Interviewer: The target is the bacterial Sigma 54 modulation protein / S30EA ribosomal protein, with this sequence: MNIDIRAGDLTPTQAREMSTTVRNALRDVGHRIARVVVRVSALAGKRHAARNCVIEVHMTDGHVEYVEERQRRLGSALRRAVRRAWQAAARWVALQLPKRQTLRLPRRQTH

The starting nanobody, numbered sequentially along its chain, is: QVQLQESGGGLVQPGGSLRLSCAASGTISTIFDKGWYRQAPGKERELVASIDNDGSPEYAESVEGRFTISRDNVKNTLYLQMNSLKPEDTAMYYCRDDLTDSWGQGTQVTVSS

The predicted pose of the binder on its target:
């Protein structure tokens, strides 16, 4: 999967860590994900600044999951957003699996 | 992935000071929070102080004004300056990087007459 970090205020090291964090969190379903876009911004508030983290998960079948987290701290925003992104992607992948079914197949070949 | 080693604990009288250090033997997070926790015998481990990616600290009410958390990104080291120590600060102190799900061995702080 391709990971695109869009955050104007992060250092290159922080962006690399963010990309690694996303890759690790989505590893179990990564073969079903074509692209992930992460957008991070600062939000002004009445009492305190906040961080907004948006993750778009573009699945290989064309489906897109979208999550948004607002937290006072960047680490919290990212952690919650990747958890929800994983949950959404995993749920989608599970819905695409065929249900287990009992088949009455010929098991013997007669001559 | 990251090993954390706490140091700087010891026996000190009430009103005294100690500085705890937490050295990391690997890549520590530049994004996630770092913190100091403590656990007294028979009690649950509690957050004492945390610091975010911008260096903004937060403290438990019981230590605010007395303790100071800081970090040195060059040395990969987290610090806790503890002033005006009280007997109720007696505990094993642990550092943690929120990126990982592991704890160090801790360093004992004992405040007694």
């Amino acid at each position: 999967m391709n990971i695109d970090i869009r955050a104007g205020d992060l250092t290159p090291t922080q962006a690399r860590e963010m990309s690694t964090t996303v890759r690790n969190a989505l590893r179990d379903v990564g073969h079903r994900i074509a692209r992930v876009v992460v957008r991070v911004s600062a939000l002004a508030g009445k009492r305190h600044a906040a961080r907004n983290c948006v993750i778009e998960v573009h699945m290989t079948d064309g489906h897109v999951e979208y999550v948004e987290e607002r937290q006072r701290r960047l680490g919290s925003a990212l952690r919650r957003a990747v958890r929800r992104a994983w949950q959404a992607a995993a749920r989608w992948v599970a819905l695409q699996l065929p249900k287990r079914q009992t088949l009455r197949l010929p098991r013997r070949q007669t001559h | 992935q990251v090993q954390l080693q706490e140091s700087g604990g010891g026996l000190v009288q009430p009103g005294g000071s100690l500085r705890l250090s937490c050295a990391a033997s690997g890549t520590i997070s530049t994004i996630f929070d770092k913190g100091w926790y403590r656990q007294a015998p028979g009690k649950e481990r509690e957050l004492v102080a945390s610091i975010d990616n911008d260096g903004s600290p937060e403290y438990a009410e019981s230590v605010e004004g007395r303790f100071t958390i800081s970090r040195d990104n060059v040395k990969n080291t987290l610090y806790l300056q503890m002033n005006s120590l009280k007997p109720e600060d007696t505990a094993m102190y642990y550092c943690r990087d929120d990126l990982t799900d592991s704890w160090g061995q801790g360093t004992q702080v004992t405040v007694s007459s």

Designer: All structures and binding outcomes here are predictions from a modeled interface, not measurements.

Interviewer: What does Ile31Phe/Asp54Gly do to the starting nanobody?

Designer: It is predicted to bind far worse, with no reliable pose. In CDR1, Ile31 lies against the target's Gln14, Glu17, Met18, Leu74 and Leu78, where a ring may be too bulky. In CDR2, glycine cannot replace Asp54's salt bridge to target Arg51. The starting design remains the parent sequence.

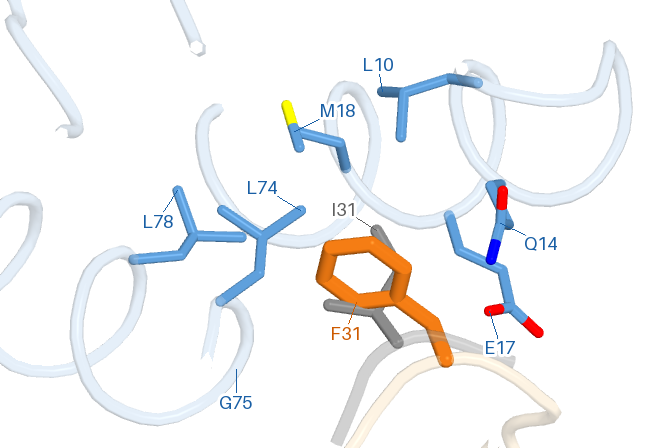
Ile31Phe near target Gln14, Met18 and Leu74, with the old side chain gray, the new one orange and target residues blue. Here and below, any dashes link polar atoms that lie close in one sampled model; a bond that most other predictions lack is treated as absent in the text.

Interviewer: How about Ser50Arg/Ser56Gly/Pro57Thr in CDR2?

Designer: The calculation strongly disfavors it and finds no convincing complex. Both original serines hydrogen-bond to the target's Arg73, so an arginine at 50 could bring like charges together.

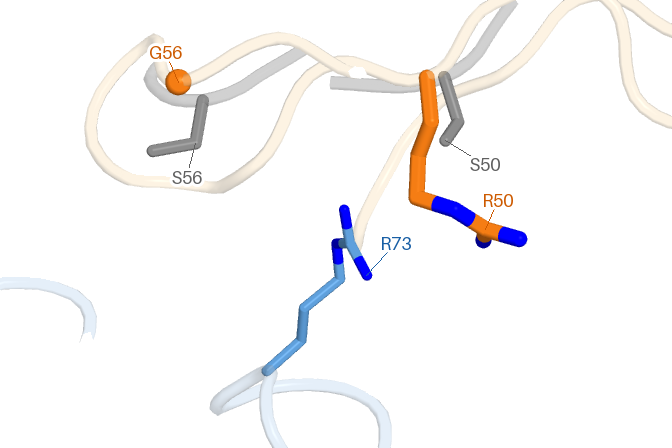
Ser50Arg and Ser56Gly beside target Arg73.

Interviewer: And Ser50Asp/Asn53Arg?

Designer: Predicted binding is greatly reduced, and the pose is uncertain. Aspartate might seem suited to the target's Arg73, but Asn53 rests on target Leu74, where a long, charged arginine may fit poorly. Either change could be responsible.

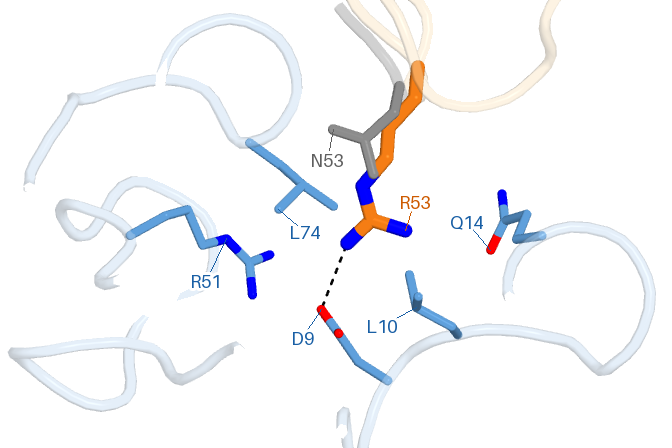
Asn53Arg near target Gln14, Arg51 and Leu74.

Interviewer: What happens with Phe32Ile/Asn53Ile?

Designer: It is far inferior by the score. Phe32 in CDR1 covers the target's Thr21, Gly75 and Leu78, whereas isoleucine only grazes the surface. Ile53 contacts target Gln14 and Leu74, but the nanobody shifts, losing hydrogen bonds from its Ser29 and Thr30. The ring may help hold CDR1 in place.

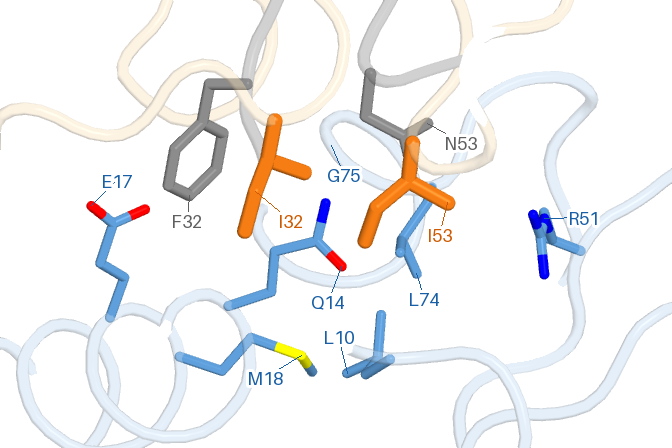
Phe32Ile and Asn53Ile near target Gln14, Met18, Leu74 and Gly75.

Interviewer: What about Asn53Gly/Ser56Arg?

Designer: This variant is predicted to bind better and becomes the parent sequence. Gly53 trades packing on the target's Leu74 for a backbone hydrogen bond to Gln14. Position 56 exchanges its bond to target Arg73 for one to the backbone of Arg72. The nanobody's Ile31 loses touch with target Met18 but gains a backbone-to-backbone bond with Gly75. Glycine may permit a closer fit, though the two changes share the credit.

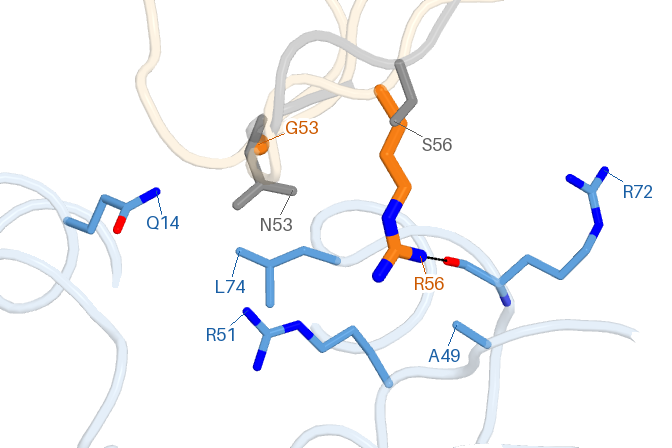
Ser56Arg and Asn53Gly near target Gln14, Arg72 and Leu74.

Interviewer: How does Ser29Asp/Phe32Ser fare?

Designer: It is computed to be very unfavorable, without a dependable pose. Ser29 hydrogen-bonds to the target's Glu17, which would probably repel aspartate. Serine at 32 also removes the ring covering target Thr21, Gly75 and Arg79.

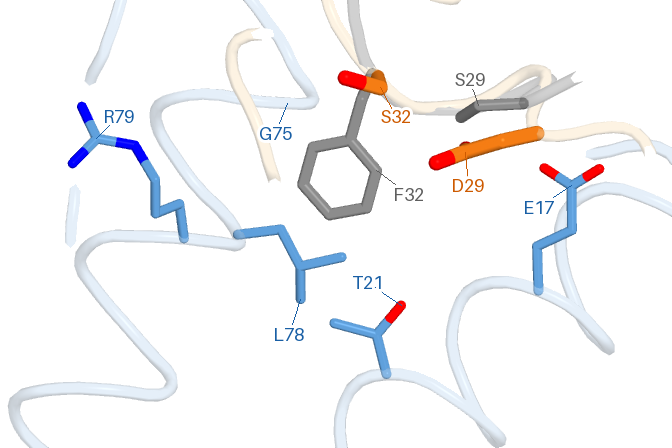
Phe32Ser and Ser29Asp near target Glu17, Thr21 and Gly75.

Interviewer: Next comes Ile31Gly/Ile51Phe/Arg56Lys.

Designer: Predicted binding drops sharply, and no clear placement emerges. Glycine removes the side chain nestled among the target's Gln14, Glu17 and Leu74, a plausible cause. However, the nanobody's Ile51 only skims the target and may support CDR2, and lysine may not reproduce Arg56's hydrogen bond.

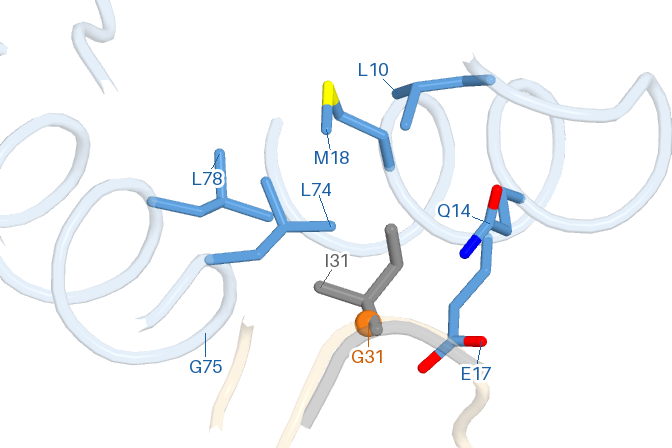
Ile31Gly, laid onto the earlier design's pose, near target Gln14, Glu17 and Leu74.

Interviewer: And Ile31Met/Phe32Ala/Asp54Glu?

Designer: That is inferior by the score. Met31 still packs into the site and Glu54 keeps the salt bridge to the target's Arg51, but Ala32 makes no lasting contact. The pose moves, and despite some new contacts, the nanobody's Asp33 loses its salt bridge to target Arg73. I suspect the missing ring.

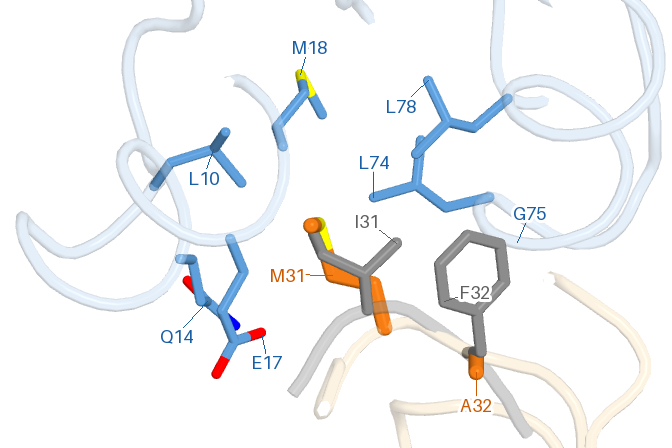
Ile31Met and Phe32Ala near target Met18, Leu74 and Leu78.

Interviewer: What does Asp54Leu/Leu99Asn give?

Designer: A variant predicted to bind much worse, with no trustworthy pose. Leu99 in CDR3 only brushes the target's Glu17, so the likelier cost is that leucine at 54 cannot pair with target Arg51.

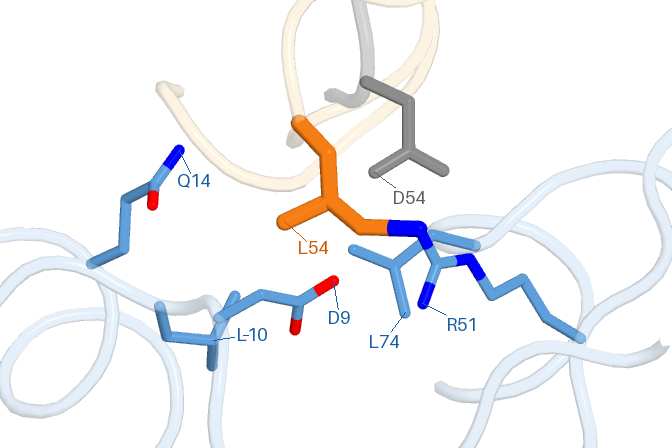
Asp54Leu near target Gln14, Arg51 and Leu74.

Interviewer: How about Ser50Lys/Leu99Ile?

Designer: The calculation disfavors it. Ile99 hardly meets the target. Lys50 presses on the target's Arg73, which serine now only grazes, and the nanobody's Asp33 stops packing there. Crowding that arginine with another positive charge may be the problem.

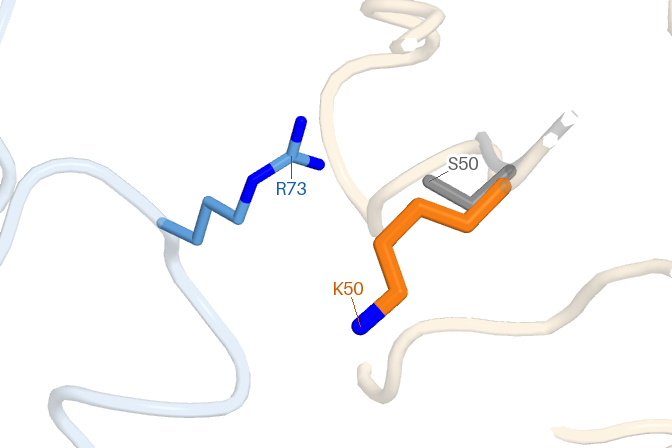
Ser50Lys beside target Arg73.

Interviewer: And Thr30Val/Leu99Gly?

Designer: Predicted binding is improved, and both changes enter the parent sequence. Val30 gives up threonine's side-chain hydrogen bond to the target's Glu17, keeps the backbone bonds to Gln14 and Glu17, and adds packing on Thr13 and Gln14. Gly99 is peripheral, and the nanobody's Arg56 loses its bond to target Arg72. Nonpolar contact with the helix may outweigh those losses, though valine's contribution is not isolated.

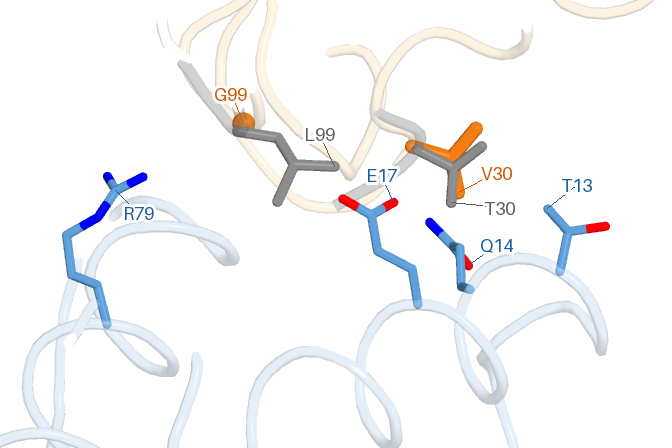
Thr30Val and Leu99Gly with target Thr13, Gln14, Glu17 and Arg79.

Interviewer: What comes of Phe32Trp/Gly99Pro?

Designer: It is computed to be highly unfavorable. Tryptophan covers much the same patch as phenylalanine, and Pro99 sits clear of the target. Yet two backbone hydrogen bonds vanish, from the nanobody's Ile31 to target Glu17 and from its Asp98 to target Arg79. The larger ring and rigid proline may each disturb a neighbor.

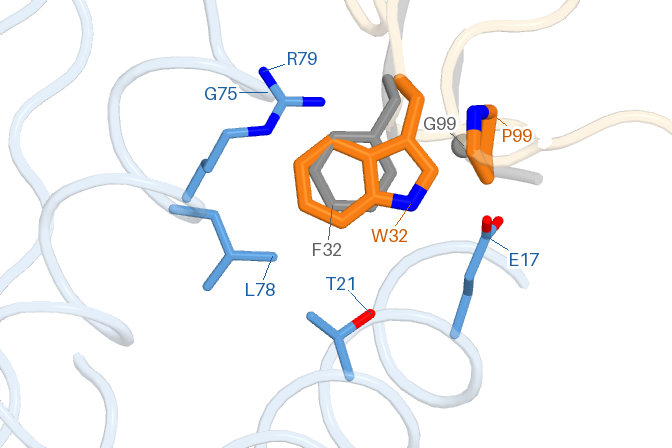
Phe32Trp and Gly99Pro near target Thr21, Leu78 and Arg79.

Interviewer: What about Phe32Trp/Asp52Phe/Asp54Ile?

Designer: This is predicted to bind far worse, and its pose is unresolved. Besides enlarging the ring at 32, it makes two acids hydrophobic: Asp52, against the target's Arg73, and Asp54, paired with target Arg51. That probably suits this positive surface poorly.

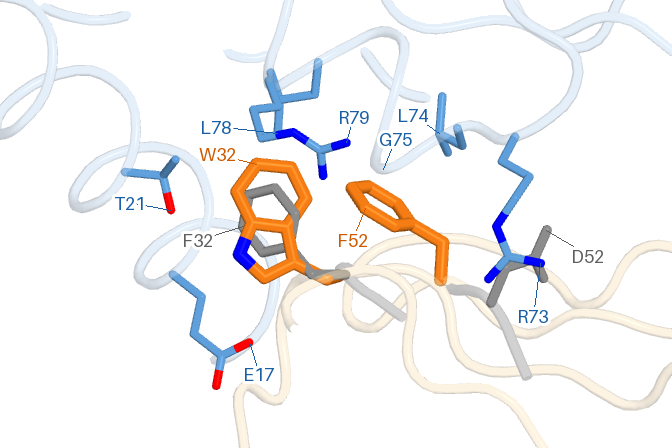
Phe32Trp and Asp52Phe near target Thr21, Arg73 and Gly75.

Interviewer: And Asp54Ile/Glu58Asp?

Designer: By the score it is far inferior. Asp58 retains the salt bridges to the target's Arg72 and Arg73, though not glutamate's packing on Arg73. Ile54 only brushes target Gln14 and Arg51, so its lost salt bridge looks the more likely cause.

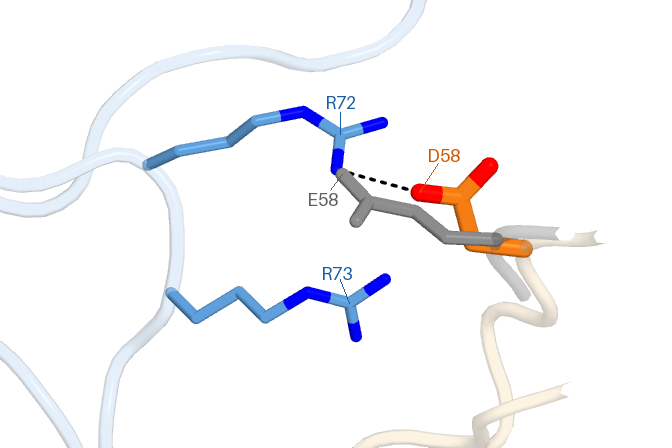
Glu58Asp beside target Arg72 and Arg73.

Interviewer: How does Val30Arg/Asp33Tyr/Gly99Glu do?

Designer: It is heavily disfavored by the calculation, which settles on no pose. Tyrosine cannot keep Asp33's salt bridge to the target's Arg73, and arginine replaces the compact valine against target Thr13 and Gln14. The individual effects cannot be separated.

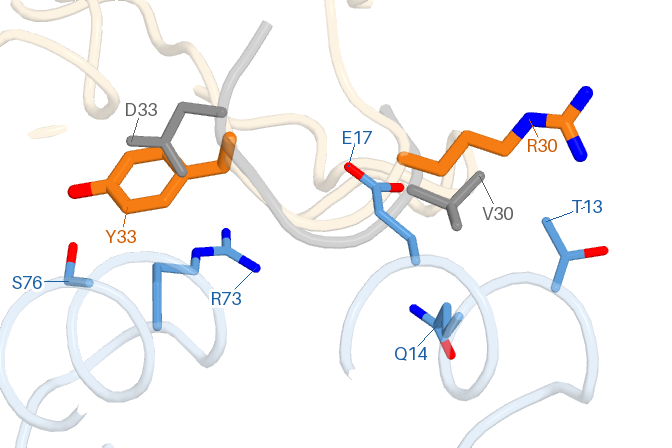
Val30Arg and Asp33Tyr near target Thr13, Gln14 and Arg73.

Interviewer: Then there is Ile28Leu/Ile31Val/Lys34Leu, all in CDR1.

Designer: It is favored by the calculation and becomes the parent sequence. Val31 keeps isoleucine's packing and backbone bonds while adding contact with the target's Met18, and the nanobody's Arg56 regains its bond to target Arg72. The smaller side chain may seat better between the helices. Positions 28 and 34 make no consistent target contact before or after, but could help by shaping the loop.

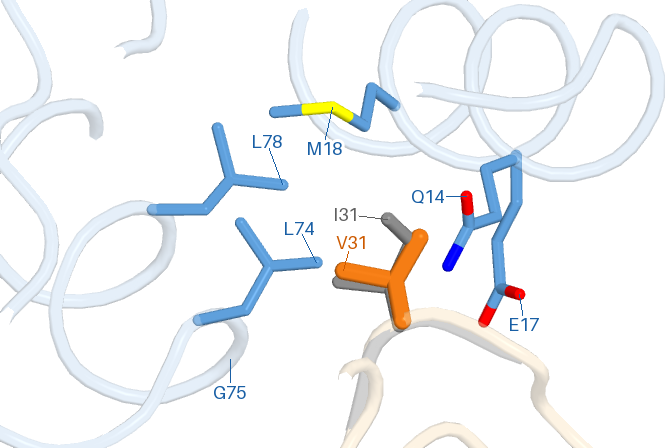
Ile31Val among target Gln14, Glu17, Met18 and Leu74.

Interviewer: What is the result for Val31Ser/Phe32Tyr?

Designer: Predicted binding is reduced. Ser31 adds a hydrogen bond to the target's Glu17 and Tyr32 adds one to Thr21. But valine's packing disappears, as does the bond from the nanobody's Ser29 to target Glu17. The new polar contacts apparently do not repay that loss.

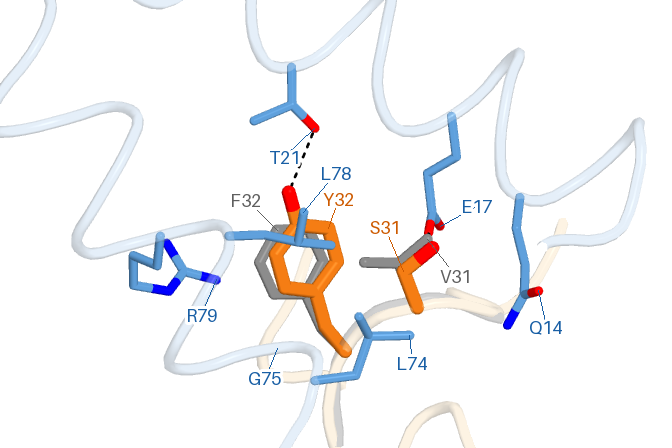
Val31Ser and Phe32Tyr near target Glu17, Thr21 and Leu74.

Interviewer: And Ser29Pro/Ser50Pro?

Designer: The pair is computed to be strongly unfavorable. Proline at 29 has no hydroxyl to bond with the target's Glu17. Pro50 leans on target Arg73, while the nanobody's Asp52 loses that contact and its Gly53 loses the bond to target Gln14. The prolines may also distort both loops.

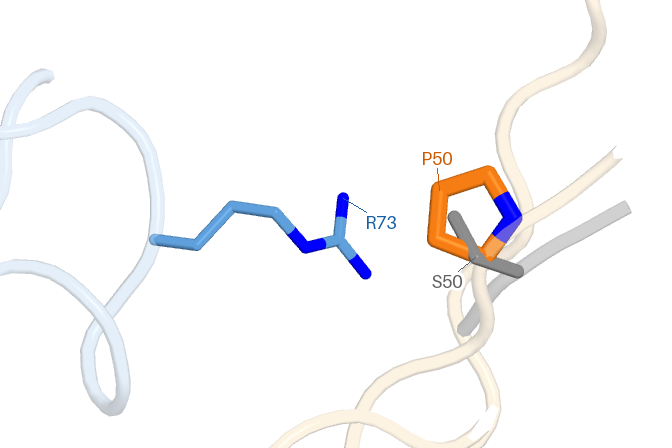
Ser50Pro beside target Arg73.

Interviewer: How about Pro57Thr/Glu58Ser/Asp101Glu?

Designer: Predicted binding is essentially unchanged, so the parent sequence stays. Position 57 remains off the interface, and Glu101 just grazes the target's Arg79. Ser58 forfeits salt bridges to target Arg72 and Arg73, which suggests that they contribute little, unless the other changes compensate.

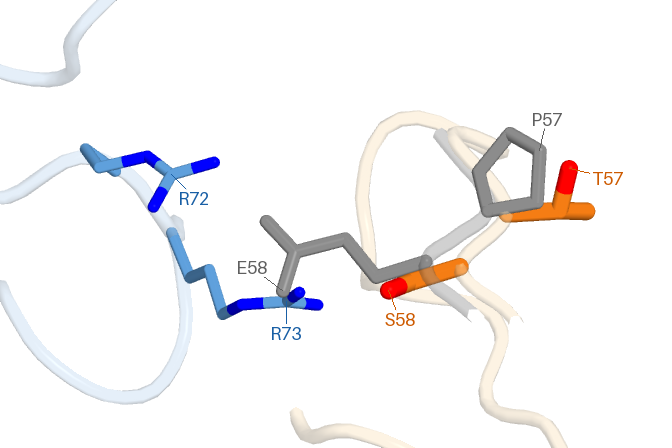
Glu58Ser and Pro57Thr near target Arg72 and Arg73.

Interviewer: Which design comes out best overall?

Designer: The one carrying Ile28Leu/Thr30Val/Ile31Val/Lys34Leu/Asn53Gly/Ser56Arg/Leu99Gly. It is predicted to bind far better than the start, with a confidently modeled interface.

Its sequence is: QVQLQESGGGLVQPGGSLRLSCAASGTLSVVFDLGWYRQAPGKERELVASIDGDGRPEYAESVEGRFTISRDNVKNTLYLQMNSLKPEDTAMYYCRDDGTDSWGQGTQVTVSS

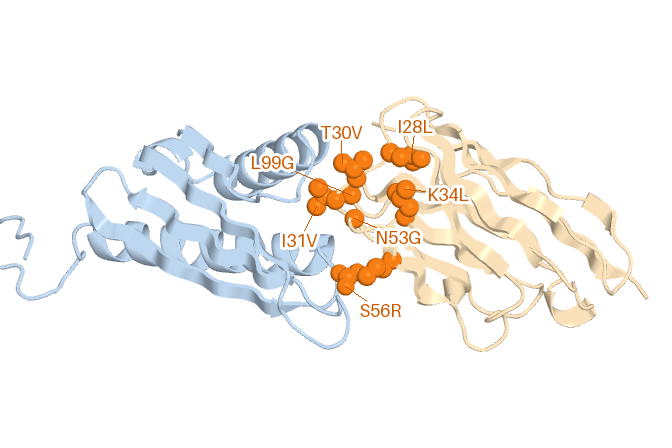
The whole final complex, with the target pale blue, the nanobody pale orange and side chains that differ from the start as orange spheres.

Interviewer: So what does this target want from a binder?

Designer: The predictions favor a compact, nonpolar CDR1 against the target's helices. The nanobody's Val30 packs on target Thr13 and Gln14, its Val31 fits by Met18 and Leu74, and its Phe32 covers Thr21, Gly75, Leu78 and Arg79. Backbone hydrogen bonds and Ser29's bond to target Glu17 secure the loop.

Around that core, they favor acids facing the target's arginines: Asp54 with Arg51, Asp33 and Asp52 with Arg73, and Asp98 with Arg79. The nanobody's Glu58 appears more dispensable. Glycine at 53 and arginine at 56 are favored as a pair.

Because changes come in groups, the cautions are inferences. The predictions argue against replacing Phe32, making position 31 bulky, polar or glycine, removing the charge at 54, putting a positive residue at 50, or placing proline beside key hydrogen bonds.